# A nanobody against the RelE toxin

The only tryptophan in our target lies near its N-terminus, between a leucine and an arginine, where a loop runs into a strand. That stretch and a neighbouring helical surface form the site we study. The target is RelE from Actinomycetes, the mRNA-degrading endonuclease of the RelBE toxin-antitoxin system.

Target sequence: MSDERLWRVELTSPAIRDLGRIPPRYASAIVEFLTAVLPIDPPRMGKPMHNELEGLQGARRGDYRVLYRIDQEQNALFVIRIDHCGRIYRTR

Starting nanobody: EVQLVESGGGLVQAGGSLRLSCAASGSILSSNISRWYRQAPGKQRELVASILNGRFPYYVDSVKGRFTISRDNAENTLYLQMNSLKPEDTAVYYCWDYPGRYGNKGYWGQGTQVTVSS

Predicted starting complex, target first:
């Protein structure tokens, strides 16, 4: 049986660096999410962000949050940042 | 159309190693997500490993430390290095790859049999 429709996942340079700094045991769960969960239905897997993060979606995995933007026309999602929950929200 | 072809399966004794390859037939897939699955007789197909952007692997607990997923983008080939094989690793192994923006579903390979004897 063929897979359901999947969204293309793109990581920005900051997101790549973020993921590379996360300890492997925590990064593994995030990679599972990015490869097996999020691409199925990106709008439903996160929540709309507000204020300076308006237009982005946020999804939590453990103590980390994935910030991404959905592009319907490209059928793609763009991972902007992957960071510890307190760090993302402290910038305001 | 794109076809994925697995190779490198076979019969091996417990503790042994195999290296699986998965190559596209007839064209190059653009992919930022690649996966290996396996299916034992009478069981559901299960994820074994995935790799994002050719750089960030994920492994299920049963294979961590024993299996290594990698992708050679220049050769358009996905690999699974399997070390310290156990009888419970016996299954048909399938590669899966997603072709990018114009294809919105993944493609499955035909499968390659791996049999690990005790």

All structures and outcomes here come from computation, and none from experiment. Residues are numbered sequentially along each chain, without an antibody numbering scheme. Edits are always in the binder, and each variant is compared with the reference, the best design so far.

## Around the rim of the interface

We begin with R101L. Binder R101, in CDR3, only grazes target R8 and Q74. The edit is predicted to be strongly deleterious. The variant cannot be placed reliably on the target, and such faint contacts do not explain why.

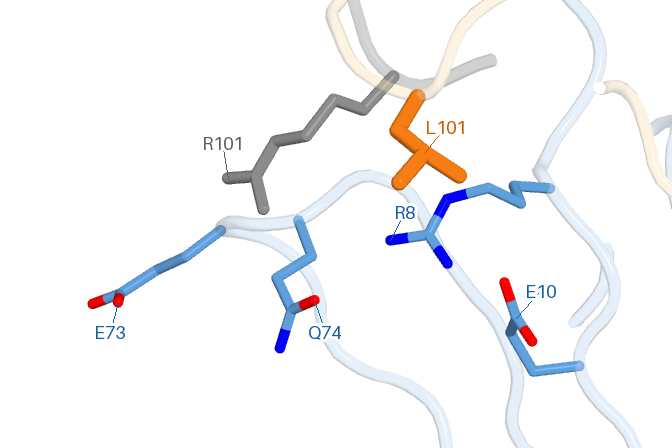
R101L, laid onto the reference pose near target R8, E10, E73 and Q74, with the old side chain gray, the new one orange and target residues blue. Only one of the repeated predictions is pictured each time, with dashes for its possible hydrogen bonds; the text goes by what most predictions agree on, which may be fewer bonds.

R35F replaces a CDR1 arginine that hydrogen-bonds to the backbone of target T35. This too is predicted to be highly deleterious, and no dependable binding mode emerges. Phenylalanine has no side-chain donor, so the loss of that bond is a plausible cause.

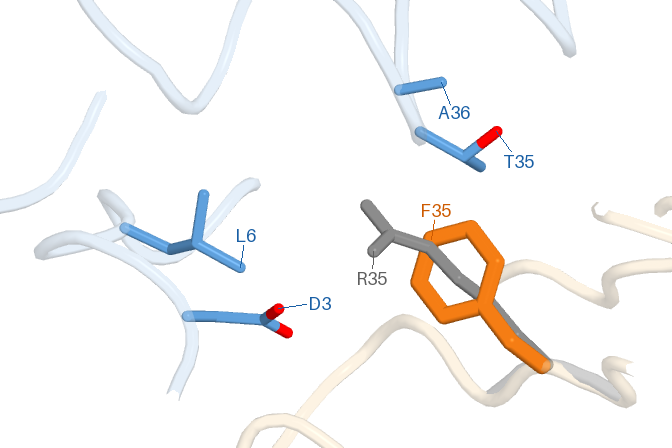
R35F, overlaid on the reference pose beside target L6, T35 and A36.

In CDR2, Y58P changes a tyrosine lying against target V31 and E32 on the helical surface. The predicted effect is severely deleterious, with the complex left uncertain. Proline lacks a backbone NH and restricts the chain's geometry, which may distort this part of the binder.

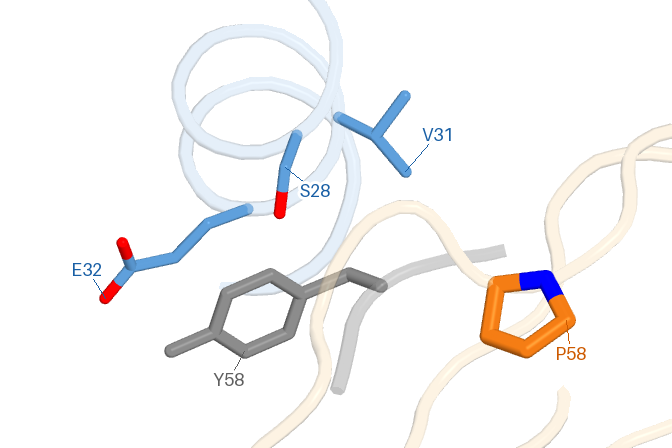
Y58P, superposed on the reference pose next to target S28, V31 and E32.

N32Y+F56P+N104G edits all three CDRs. Binder N32 rests on target V9 and hydrogen-bonds to its backbone, F56 covers target L19, G20 and V31, and N104 brushes target L6 and N75. Together the edits are predicted to be strongly deleterious. No convincing arrangement of the chains remains. A lost hydrogen bond, a proline in CDR2 or a looser CDR3 could each contribute, and we cannot separate them.

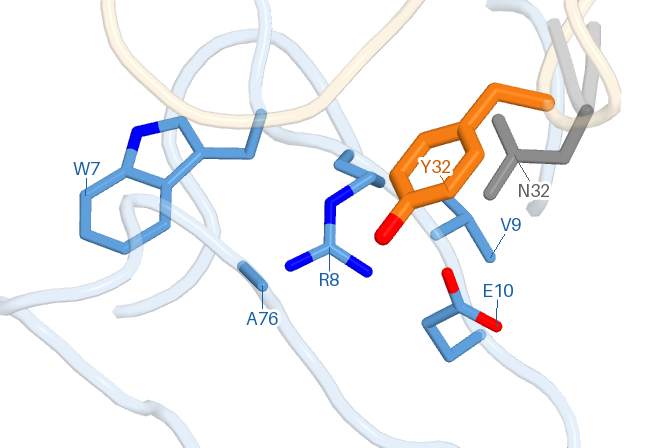
N32Y, shown on the reference pose with target W7, R8, V9 and E10.

## CDR3 along the target's N-terminal stretch

G106T adds a side chain at a CDR3 position with no stable contact to the target. It is predicted to be strongly beneficial, and the variant becomes the reference. The threonine itself only skims target L6. Elsewhere, binder N32 gains packing with target R8, binder F56 with target L11, and binder Y98 with target W7, while binder I33 leaves target V9. A β-branched residue allows fewer backbone conformations than glycine, so it may steady CDR3 and help the whole interface settle.

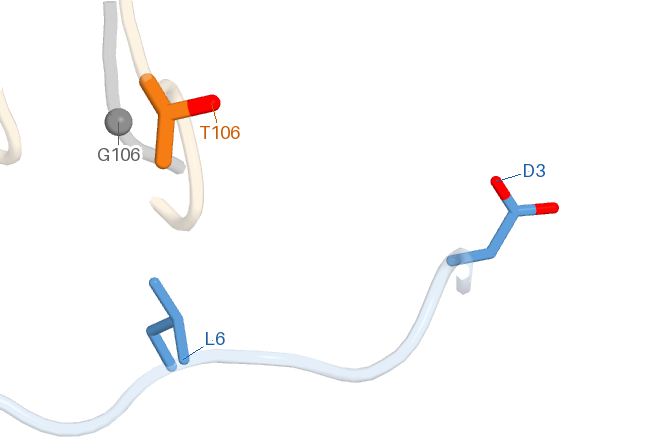
G106T, with target D3 and L6.

G100A changes another CDR3 glycine, whose backbone hydrogen-bonds to target R8. Here the edit is predicted to be strongly deleterious. Alanine packs against target R8, but the hydrogen bond disappears, and moving binder R101 away from the like charge of that arginine does not compensate. Even a methyl group probably prevents the close approach or backbone shape that the bond requires.

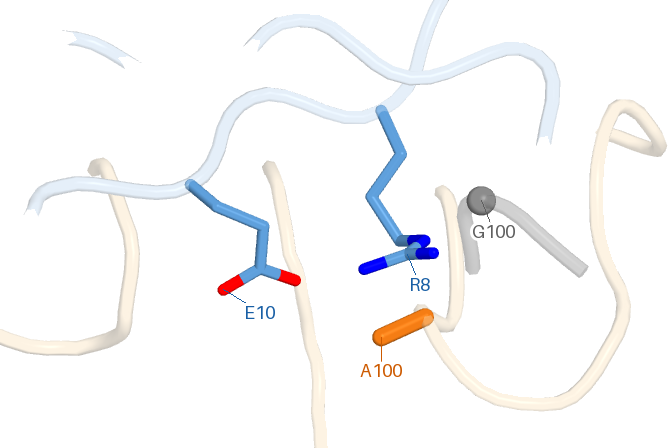
G100A, with target R8 and E10.

Y98F removes a hydroxyl. In the reference, binder Y98 lies across target L6, W7 and R8 and hydrogen-bonds to the backbone of L6 and R8. The change is predicted to be beneficial, and we carry it forward with G106T. Phenylalanine keeps the packing without the hydrogen bonds, and binder R101 no longer sits close to target R8. Burying a hydroxyl costs its interactions with water, and those bonds may not have repaid the cost. Reduced charge repulsion could also help.

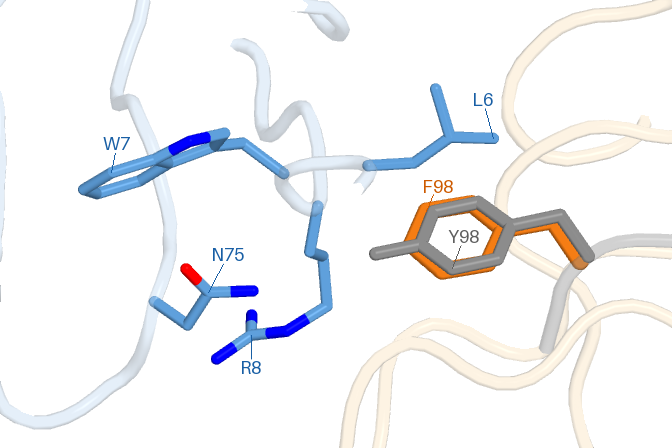
Y98F, with target L6, W7, R8 and N75.

F98L puts an aliphatic side chain in place of the ring that spans target L6, W7 and R8. It is predicted to be deleterious, so F98 stays. Leucine reaches only target L6. The position seems to need a broad, flat surface to cover the tryptophan and arginine as well.

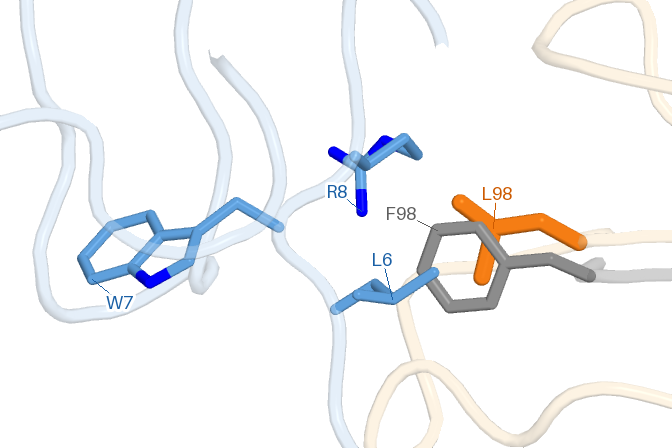
F98L, with target L6, W7 and R8.

K105R exchanges positive residues at a CDR3 position that has no lasting contact with the target. The swap is predicted to be neutral and is not kept. Arginine finds no steady partner either, so the interface probably changes little.

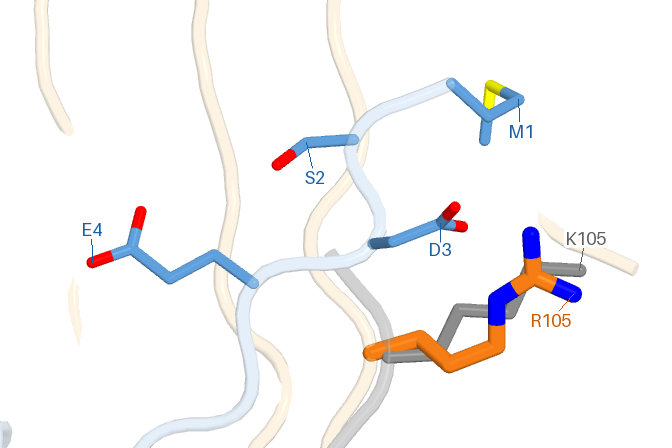
K105R, with target M1, S2, D3 and E4.

## The CDR2 face and the CDR3 flank

F56I shrinks a CDR2 side chain that now contacts target L11, I16, L19 and V31. Its predicted effect is neutral, and the reference is unchanged. Isoleucine retains target L19 and V31 but loses L11 and I16. Covering that smaller hydrophobic patch appears to be sufficient.

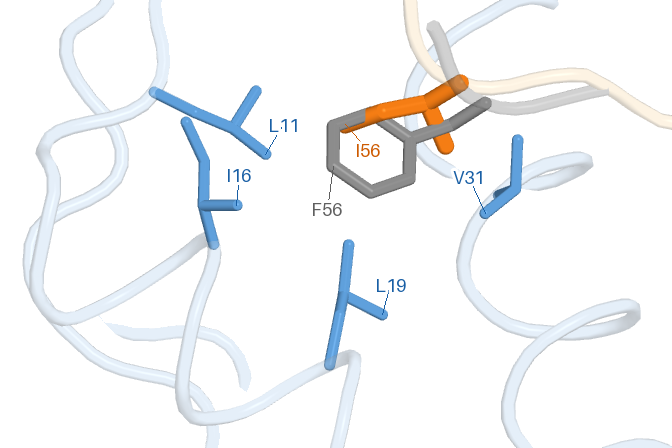
F56I, with target L11, I16, L19 and V31.

N104L replaces a CDR3 asparagine that leans on target R5. This edit is predicted to be deleterious. Leucine touches target R5 and N75, and binder W108 picks up target M1, but binder R101 now presses against target R8, bringing like charges together. That repulsion, or a nonpolar group in polar surroundings, may outweigh the added packing.

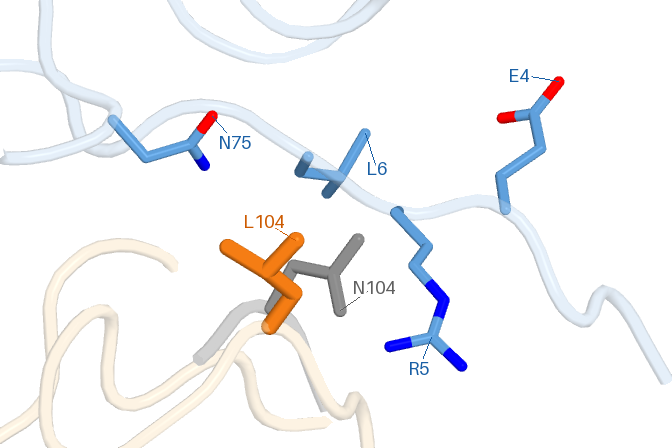
N104L, with target E4, R5, L6 and N75.

Y58N returns to the tyrosine over target V31 and E32. The substitution is predicted to be neutral, and the tyrosine stays for now. Asparagine contacts the same target residues, so a ring seems optional. This suggests that the earlier proline caused trouble through the backbone more than through its small size.

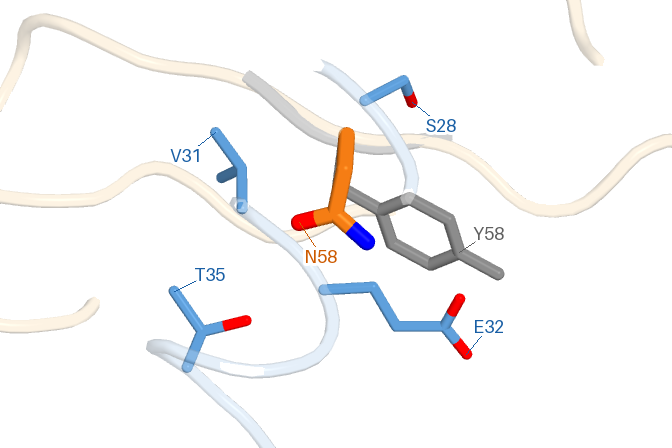
Y58N, with target S28, V31, E32 and T35.

Y102A trims a CDR3 tyrosine that has no persistent target contact. Once again the edit is predicted to be neutral, and it is not adopted. Alanine also stays clear of the target, consistent with a position outside the interface.

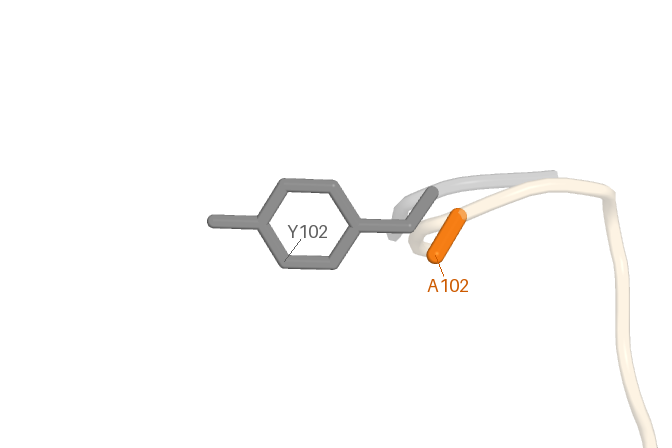
Y102A, with no target residue near enough to be drawn.

## The hydrophobic patch and the N-terminal loop

N53R+F56S+Y58R reworks CDR2. Binder N53 lightly touches target V9 and L11, F56 covers target L11, I16, L19 and V31, and Y58 meets target V31 and E32. The combination is predicted to be highly deleterious. Its placement on the target is unresolved. Charged and polar groups probably suit this largely hydrophobic surface poorly, although no single edit can be blamed.

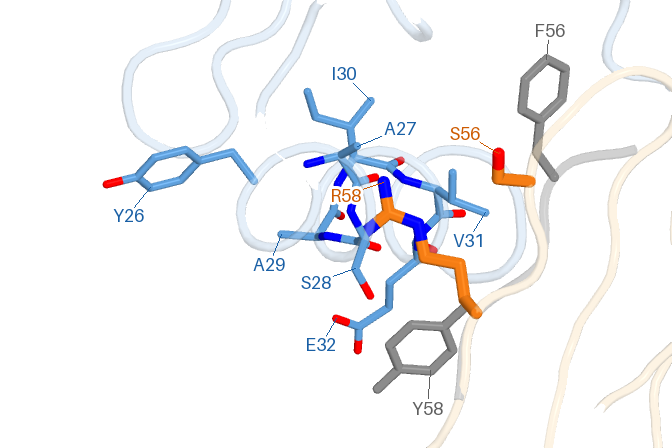
Y58R and F56S, laid onto the reference pose near target S28, V31 and E32.

L52V shortens a CDR2 leucine nestled among target V9, L11, L34 and T35. Conservative as it looks, the edit is predicted to be strongly deleterious. It yields no trustworthy model of the complex. Valine is shorter and branches closer to the backbone, so it likely cannot fill the space between the target's strand and helix.

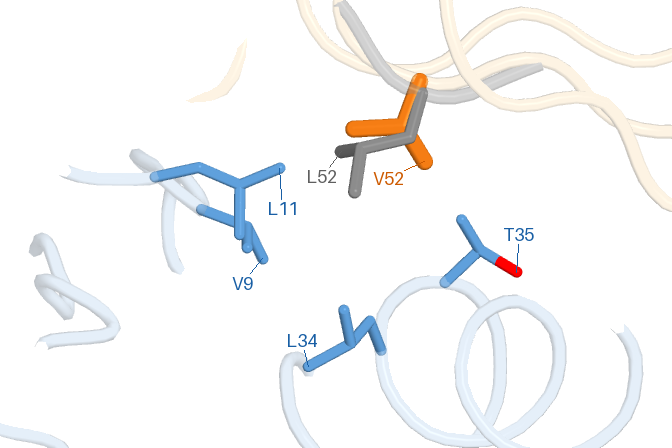
L52V, overlaid on the reference pose with target V9, L11, L34 and T35.

I33T+G100N+N104F changes CDR1 and CDR3. Binder I33 contacts target T35 and P39, the G100 backbone hydrogen-bonds to target R8, and N104 rests on target R5. The set is predicted to be severely deleterious. Threonine keeps only target T35, asparagine packs against target R8 without the backbone bond, and phenylalanine touches target R5 and N75. Binder N53 also gains target L11. The lost bond echoes G100A and the nonpolar residue at 104 echoes N104L, but their shares are unknown.

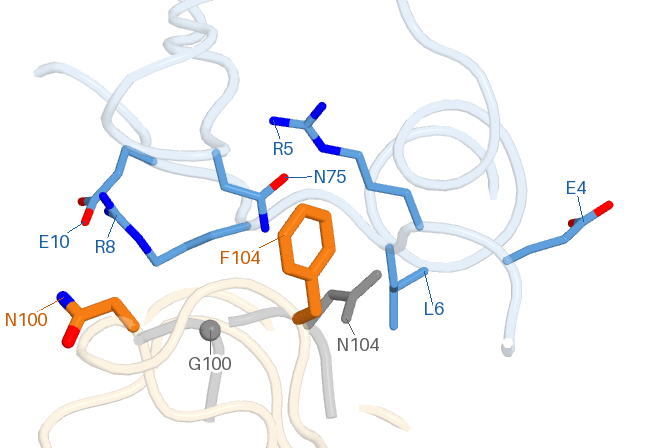
N104F and G100N, with target R5, L6, R8, E10 and N75.

F56I+Y58F+N104R changes the binder's phenylalanine on target L11, I16, L19 and V31, its tyrosine on target V31 and E32, and its asparagine on target R5. This combination is predicted to be beneficial and becomes the reference. Binder I56 holds target L19 and V31, while F58 adds target S28 to the tyrosine's contacts. Binder R104 packs against target R5, L6 and N75 and hydrogen-bonds to the backbone of R5 and L6, including a main-chain pairing with L6.

Other contacts shift too. Binder R35 forms a salt bridge with target E4, binder T106 hydrogen-bonds to the E4 backbone, and binder N53 hydrogen-bonds to target E10, while binder L52 loses target L34. The polar network around the target's N-terminal loop is a plausible source of the gain. F56I was neutral alone, but neither Y58F nor N104R was tested separately, so the credit belongs to the combination.

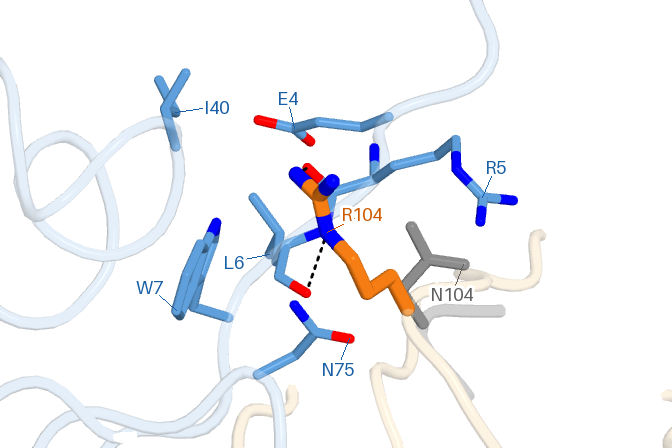
N104R, with target E4, R5, L6, W7 and N75.

## The assembled interface

The best design carries F56I+Y58F+Y98F+N104R+G106T. It is predicted to be a large improvement on the start, and its interface is modelled with confidence.

Final nanobody: EVQLVESGGGLVQAGGSLRLSCAASGSILSSNISRWYRQAPGKQRELVASILNGRIPFYVDSVKGRFTISRDNAENTLYLQMNSLKPEDTAVYYCWDFPGRYGRKTYWGQGTQVTVSS

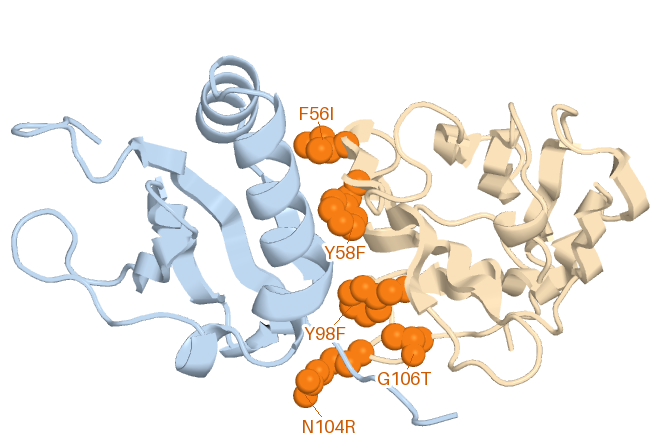
The whole final complex, with the target pale blue, the binder pale orange and the side chains that differ from the start as orange spheres.

Along the target's N-terminal stretch, the predictions favor an aromatic ring without a hydroxyl at binder position 98, covering target L6, W7 and R8. They favor glycine at 100, which preserves the backbone bond to target R8, and threonine over glycine at 106. Arginine at 104, bonding to the target backbone, is favored in the combination tested. Binder R35 bridges to target E4 and bonds to the T35 backbone, while binder N32 bonds to the backbone of target V9.

On the hydrophobic surface, the predictions favor leucine at binder position 52, against target V9, L11 and T35, and either phenylalanine or isoleucine at 56, over target L19 and V31. Position 58 accepts a ring or asparagine, and positions 102 and 105 tolerate the edits tried.

The predictions argue against proline at 58, valine at 52, leucine at 98, a side chain at 100, and nonpolar replacements at 35, 101 or 104. They also disfavor making the CDR2 face broadly polar or charged.